# Nanobody edits at an RlpA interface

The target is the probable endolytic peptidoglycan transglycosylase RlpA from Myxococcota.

Target sequence: MSQRARASRAILALLLAIAACSSPAKPPTKKPPPKAWSGTQTGLATWYGGKHHGGPTASGERFDKRALTAAHRTLKMQTRVRVTNKKNGRSVIVRINDRGPFGNAKRIIDVSEKAAEVLDMIEAGVVPVTVEIIK

Starting nanobody, numbered sequentially rather than by an antibody scheme: QVQLVESGGGLVQSGDSLRLSCTASGRSIEDYGVGWYRQAPGKRRELVADIITDDDIKYADSVKGRFTISRDNTKDTVYLQMNSLKPEDTAVYYCNAKQTIRGPQYWGKGTQVTVSS

The predicted pose of the binder on its target:
Amino acid sequence: MSQRARASRAILALLLAIAACSSPAKPPTKKPPPKAWSGTQTGLATWYGGKHHGGPTASGERFDKRALTAAHRTLKMQTRVRVTNKKNGRSVIVRINDRGPFGNAKRIIDVSEKAAEVLDMIEAGVVPVTVEIIK
Amino acid sequence: QVQLVESGGGLVQSGDSLRLSCTASGRSIEDYGVGWYRQAPGKRRELVADIITDDDIKYADSVKGRFTISRDNTKDTVYLQMNSLKPEDTAVYYCNAKQTIRGPQYWGKGTQVTVSS
Repeated sequence: MSQRARASRAILALLLAIAACSSPAKPPTKKPPPKAWSGTQTGLATWYGGKHHGGPTASGERFDKRALTAAHRTLKMQTRVRVTNKKNGRSVIVRINDRGPFGNAKRIIDVSEKAAEVLDMIEAGVVPVTVEIIK
Repeated sequence: QVQLVESGGGLVQSGDSLRLSCTASGRSIEDYGVGWYRQAPGKRRELVADIITDDDIKYADSVKGRFTISRDNTKDTVYLQMNSLKPEDTAVYYCNAKQTIRGPQYWGKGTQVTVSS
């Protein structure tokens, strides 16, 4: 199953929430994926914590707040990325296992609580990052 | 946690317009994808419109061309503009917020829309 098909299926699961409105594409055509396909993407990171723990993810894994994982809107599941906090230079390698974050489009990645601890971003909540595909 | 309050419902005639508002408190609305759902008497709750990001908006087939969802982050509010209302649009309308596709969802208490023929 292609990466875009997985994203569509993840959105389709949200589509029990949004499925009936997945007909005609919203004009204008959807923008190309973020710069993640160029190998490096810049934007904002958020983190999601204990209330998500044990809940489902788009990959079929359960969210484990202690695992080094993240949500990304378009990257292929199991892609490994280095997330670097531009404010302090800290970085962490995470595995993409979920789809999101939703809301503000400038937010490009939503990291686990453990990853946020490594990045020293728990109290800040939202930090500027680079996201670099590992390989 | 985010709390959501819907407003703007009421009784209107067929062909009228209404604008529903969903205002967030506790957390900023920009942290969430936001959707409008409705539940008519005797029917299951259904998605009406969803704004996942500013660039990713979906509508139910039954409302396309008549309803518009929009977001105003400075007011922590998501709107549903409902034009050309029909009796079959009569329902309780609920606002929903989520941060990820499968994560926790947060719901408002709903606002009644009644469209007379």

All structures and binding effects here are computed, and none has been tested experimentally.

## CDR3 and CDR2

What does the binder edit I101L do in CDR3?

Prediction: The mutant comes out ahead of the start and becomes the best design so far. Like isoleucine, Leu101 packs against target Ala58, Arg99 and Phe102 and forms a backbone hydrogen bond with Arg99. The pose shifts, but the unchanged partners leave the gain unexplained.

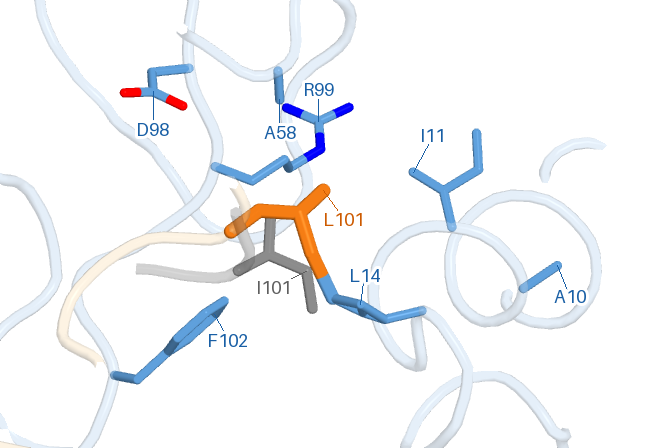
I101L near target Ala58, Arg99 and Phe102, with the old side chain gray, the new one orange and the target blue. The close-ups each come from a single predicted structure, whose polar contacts are dashed; the description keeps to bonds found in a majority of the models.

With Leu101 in place, what follows from D55K in CDR2 and G103R in CDR3?

Prediction: Binding is much weaker, and no reliable pose emerges. Binder Asp55 only grazes target Lys30 and Ala105, as binder Gly103 does His52 and Pro56. Both edits add positive charge near basic or polar groups, and either could be responsible.

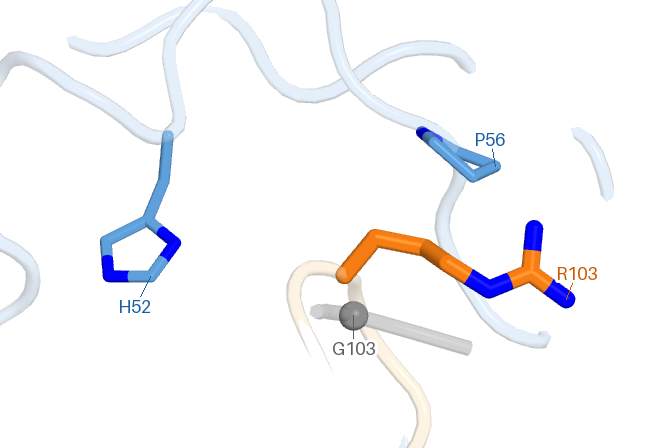
G103R beside target His52 and Pro56.

How does CDR3 respond to two aromatic rings, L101F and R102Y?

Prediction: This mutant falls far behind, with no dependable pose. The rings replace Leu101 and Arg102, which lies against target Pro56, Thr57 and Ala58. They may be too bulky or rigid here, though neither is tested alone.

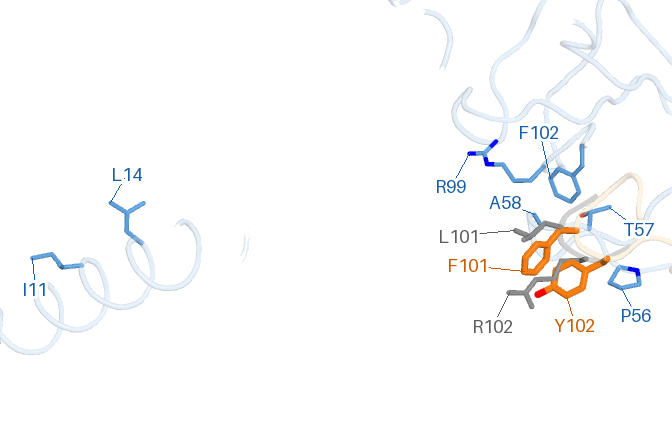
L101F and R102Y near target Pro56, Thr57, Ala58, Arg99 and Phe102.

What happens when T53S removes a methyl group from CDR2?

Prediction: Binding is weaker. Binder Thr53 packs against target Arg73 and Ala105, whereas serine, in a shifted pose, merely brushes Gly103. The methyl group probably supplies that packing.

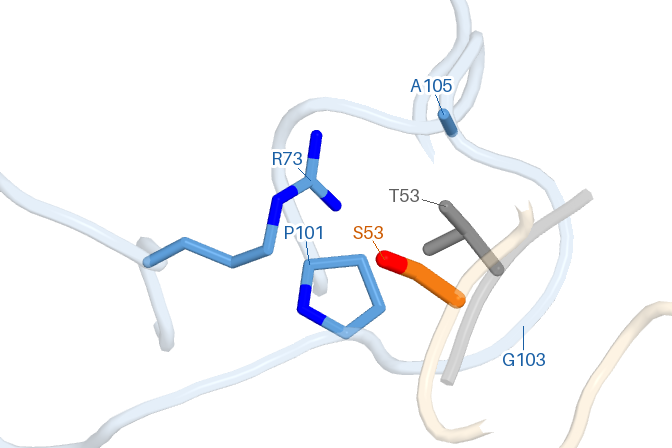
T53S near target Arg73, Gly103 and Ala105.

How do D56S in CDR2 and P104N in CDR3 fare together?

Prediction: The pair comes out behind. The binder adopts a different pose, in which Ser56 hydrogen-bonds to target Arg62, where Asp56 had no stable partner. Asn104, however, loses the proline's packing against target His52, and the new bonds apparently do not compensate for the other changes.

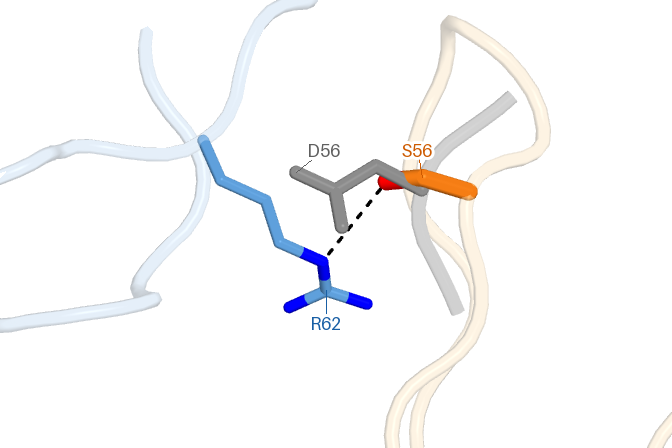
D56S beside target Arg62, with the old binder laid onto the new pose.

What about D56Y in CDR2 with L101G in CDR3?

Prediction: Binding is far weaker, and the model cannot place the binder with confidence. Glycine removes the side chain that fits against target Ala58, Arg99 and Phe102. That seems the likelier cause, since Asp56 has no lasting contact, but the tyrosine cannot be excluded.

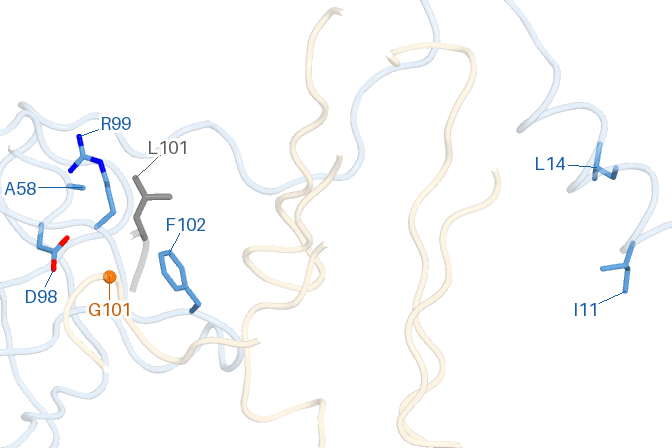
L101G near target Ala58, Arg99 and Phe102.

What is the effect of G103E alone in CDR3?

Prediction: The mutant lands far behind, without a trustworthy pose. Binder Gly103 makes only light contact with target His52 and Pro56. A side chain may not fit there, or the loop may need backbone angles that favor glycine.

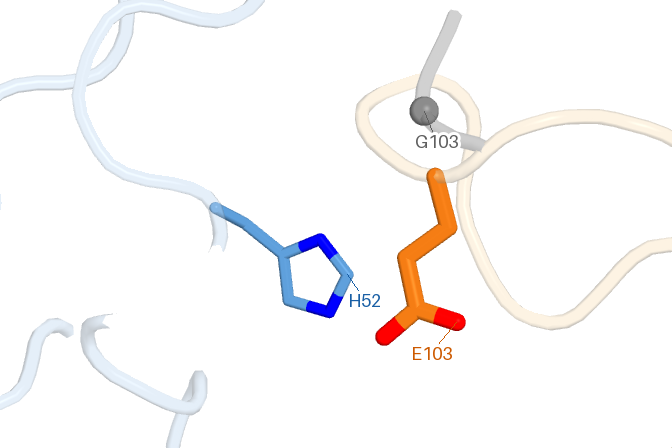
G103E beside target His52.

## CDR1 and CDR3 around target Phe102

What does a large ring do in CDR1, through G33W?

Prediction: Binding weakens sharply. Trp33 packs against target Phe102, which glycine scarcely reached, but the pose shifts. Binder Lys98 loses its packing on that ring, and Gln99 and Leu101 lose their backbone hydrogen bonds to target Phe102 and Arg99. Tryptophan seems to wedge CDR3 out of place.

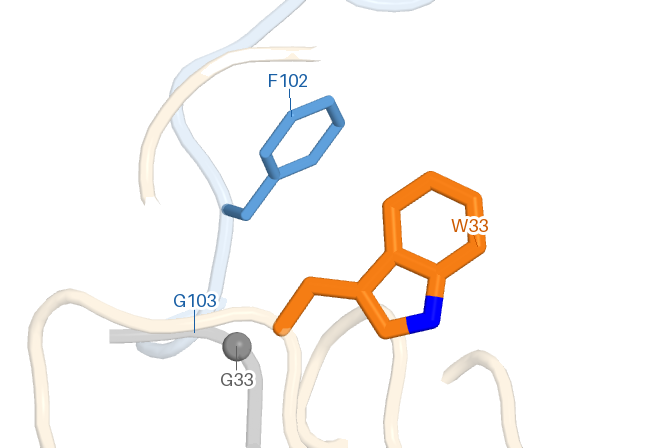
G33W beside target Phe102 and Gly103.

How do K98R and T100V affect CDR3?

Prediction: The mutant comes out ahead, so both edits join Leu101 in the best design so far. Arg98 packs against target Phe102 as lysine did. Val100, with a methyl in place of threonine's hydroxyl, trades several glancing contacts for packing on target Tyr48. The pose shifts, and binder Glu30 gains a salt bridge to target Arg107. Either edit, or both, could account for the gain.

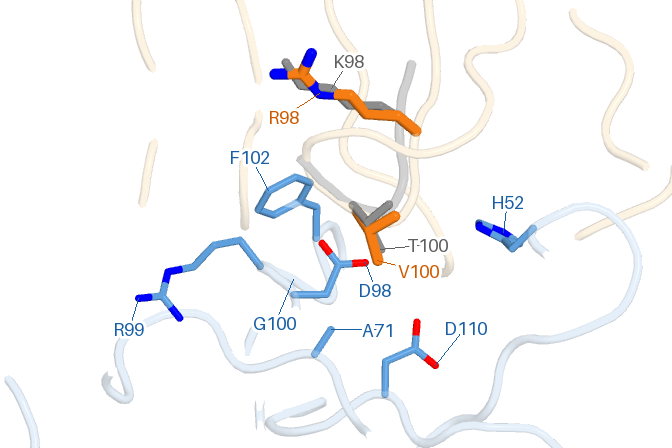
K98R and T100V near target His52, Arg99, Phe102 and Asp110.

What comes of G33A in CDR1 with V100S in CDR3?

Prediction: Binding is much weaker. Ala33 packs on target Phe102, while Ser100 gives up Tyr48. As the pose moves, binder Glu30 loses its salt bridge, and Asp54 and Leu101 lose backbone hydrogen bonds to target Gly103 and Arg99. Even a methyl at position 33 may crowd the interface, although serine could share the blame.

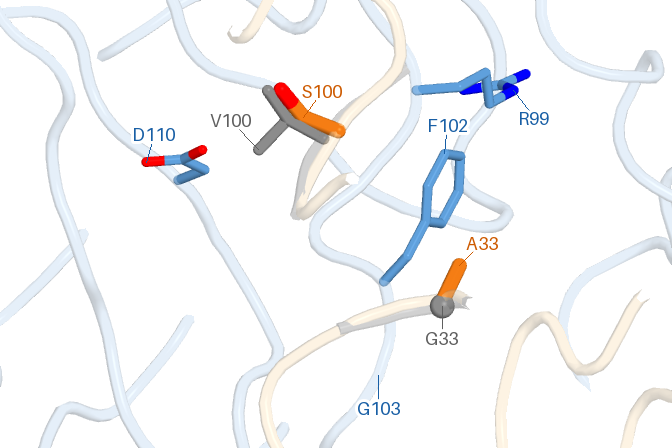
G33A and V100S near target Arg99, Phe102 and Gly103, with the old binder laid onto the new pose.

What changes with Q99L in CDR3?

Prediction: This mutant comes out behind. Leu99 keeps the backbone hydrogen bond to target Phe102 and packs against Tyr48 and His52, while a shift brings binder Glu30 against target Asn104. Yet leucine cannot make glutamine's hydrogen bond to His52, which suggests that a polar group is worth more here than extra packing.

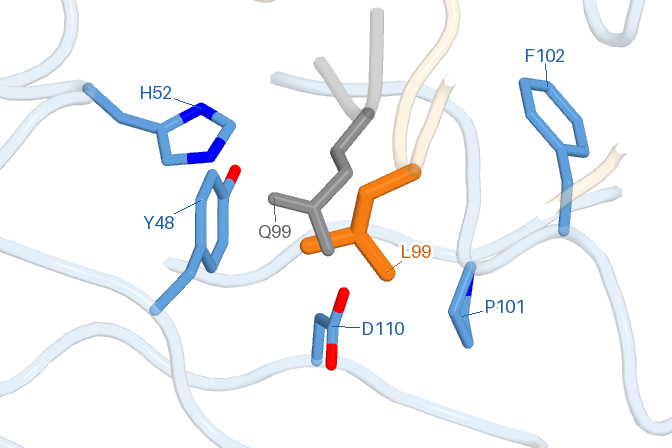
Q99L near target Tyr48, His52 and Phe102.

## The loops facing target Arg107, Pro56 and Tyr48

What happens when D31N removes a negative charge from CDR1?

Prediction: Binding is far weaker. Binder Asp31 forms a salt bridge with target Arg107, while Asn31 makes only a hydrogen bond to it, in a shifted pose. The two side chains have nearly the same shape, so the charge is probably what matters.

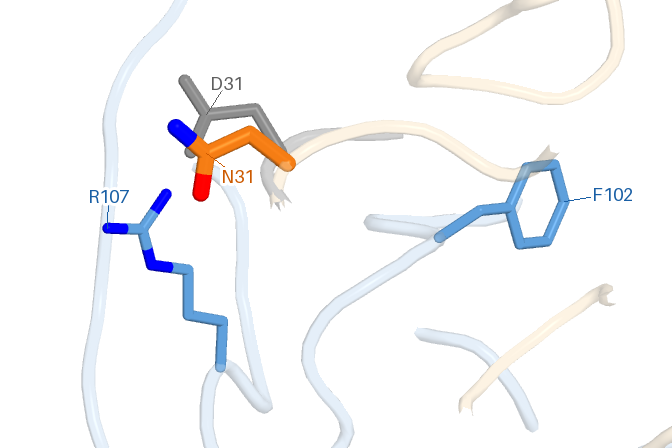
D31N near target Arg107 and Phe102.

How does the binder respond to D31P in CDR1 and T53I in CDR2?

Prediction: It drops far behind, and no convincing pose is found. Proline removes the charge that pairs with target Arg107 and constrains the backbone, while isoleucine adds bulk beside target Arg73 and Ala105. Given D31N, the lost charge may be enough, leaving isoleucine's effect unknown.

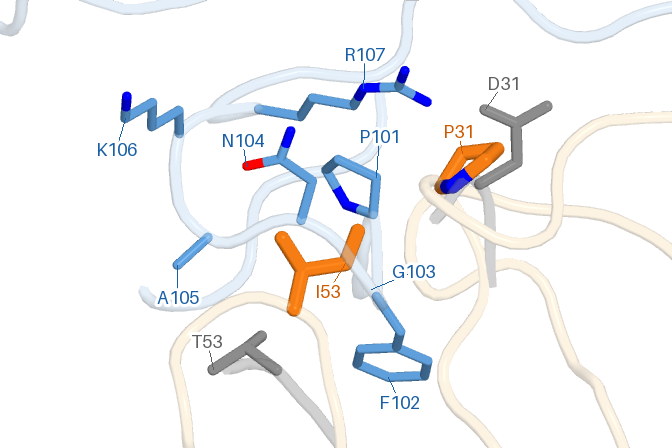
D31P and T53I near target Asn104, Ala105 and Arg107.

What does a hydrophobic side chain do in CDR3, through G103I?

Prediction: Binding is much weaker, with the pose left uncertain. Positive, negative and hydrophobic replacements have all fared badly beside target His52 and Pro56, the last two as single edits. This points to space or backbone shape more than charge.

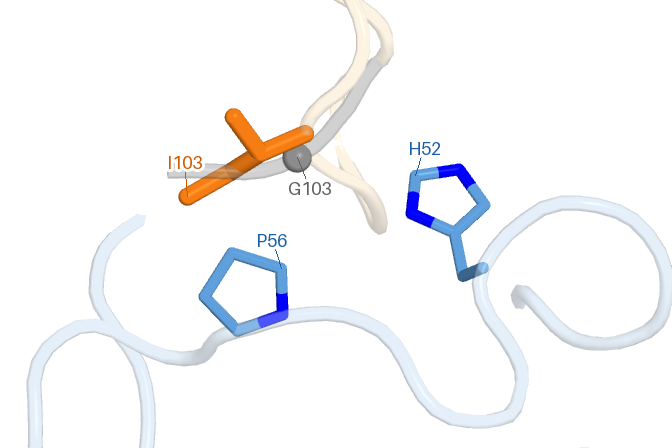
G103I beside target His52 and Pro56.

What follows from G33L in CDR1 and R102Q in CDR3?

Prediction: The mutant trails by a wide margin and yields no reliable pose. Leucine adds bulk near target Phe102, and glutamine shortens the side chain resting on Pro56, Thr57 and Ala58. The other position 33 mutants make leucine the main suspect, so little can be concluded about glutamine.

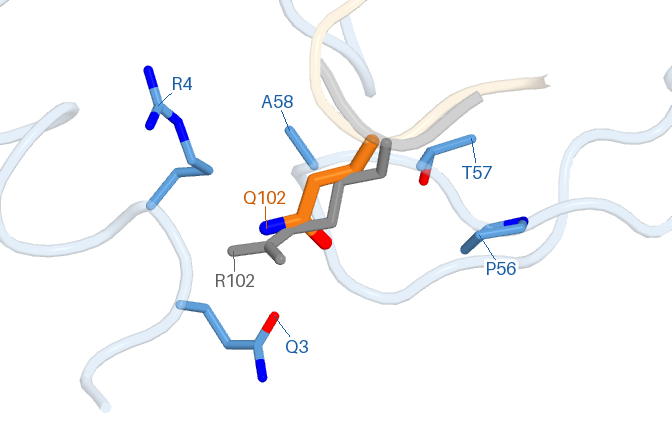
R102Q near target Pro56, Thr57 and Ala58.

How do Y32F in CDR1 and R102L in CDR3 compare?

Prediction: Binding is stronger, and both edits are carried into the best design so far. Phe32, like tyrosine, just skims target Phe102 and Gly103. Leu102 packs only on Pro56, a nonpolar ring that plausibly suits it. The pose shifts, and binder Gln99 gains a hydrogen bond to target Asp110. The contributions of the two edits cannot be separated.

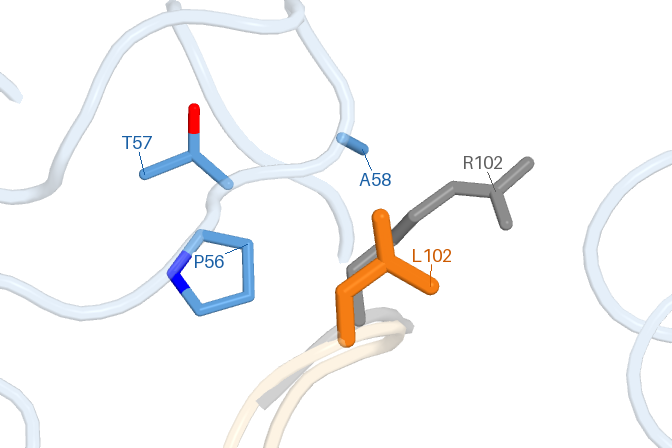
R102L near target Pro56, Thr57 and Ala58, with the old binder laid onto the new pose.

What is the result of D56F in CDR2 with V100R in CDR3?

Prediction: The mutant comes out about level, and neither edit is kept. Phe56, like aspartate, finds no stable partner. Arg100 still packs on target Tyr48 and adds packing on Arg99, a hydrogen bond to His52 and a salt bridge to Asp110. In the shifted pose, however, binder Gln99 loses its bond to Asp110 and Pro104 loses its packing on target Lys51, so gains and losses may cancel.

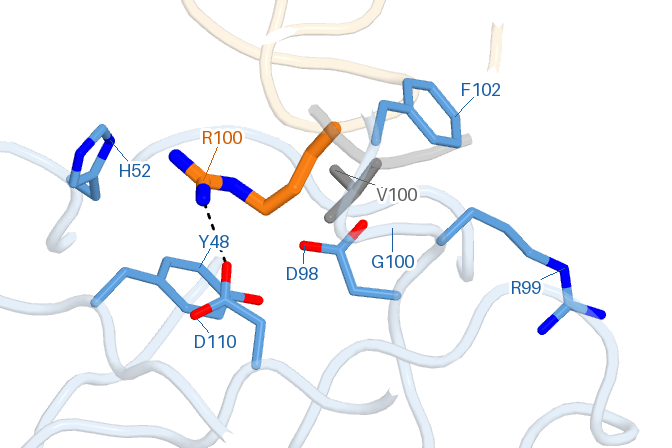
V100R near target Tyr48, His52, Arg99 and Asp110.

What do G33R in CDR1 and Q99L in CDR3 do together?

Prediction: Binding is far weaker. Arg33 packs on target Phe102, and as the pose shifts, binder Arg98 loses that ring and Leu101 loses target Ala58. Leu99 packs on Tyr48 and His52 but forfeits the hydrogen bond to Asp110. Q99L alone cost less in an earlier design, so crowding at position 33 probably adds to the loss.

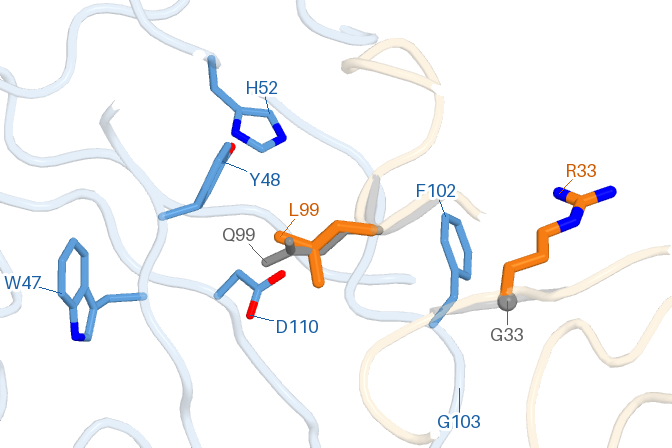
G33R and Q99L near target Tyr48, His52, Phe102 and Asp110.

## What the predictions favor against RlpA

The best design overall carries Y32F, K98R, T100V, I101L and R102L. Its predicted binding is much stronger than the start's, and its interface is modelled with confidence.

Final sequence: QVQLVESGGGLVQSGDSLRLSCTASGRSIEDFGVGWYRQAPGKRRELVADIITDDDIKYADSVKGRFTISRDNTKDTVYLQMNSLKPEDTAVYYCNARQVLLGPQYWGKGTQVTVSS

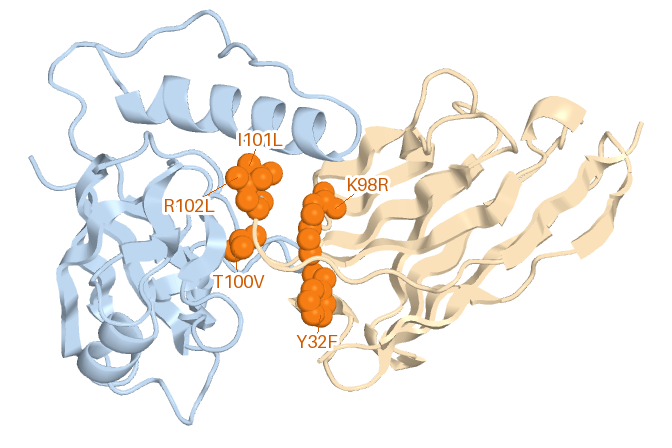
The final complex, with the target pale blue, the binder pale orange and the side chains that differ from the start as orange spheres.

The predictions favor a binder that surrounds target Phe102 with Ile52, Arg98 and Leu101, while the backbones of Gln99 and Leu101 hydrogen-bond to target Phe102 and Arg99. Along CDR3, they prefer polar glutamine at 99, a side chain that packs on target Tyr48 at 100 (valine, or possibly arginine), and leucine at 101. Binder Leu102 covers target Pro56, and Pro104 rests on target Lys51 and His52.

Outside CDR3, they favor a negative charge at binder position 31, which pairs with target Arg107 alongside Glu30, and threonine at 53 against target Arg73 and Ala105.

Avoid replacing binder Gly33 or Gly103, neutralizing Asp31, or trimming Thr53 to serine. Glycine at 101 and aromatic rings at 101 and 102 also look risky, though they appear only in paired edits. In these models, an added contact is of little use when it displaces the backbone hydrogen bonds and packing already in place.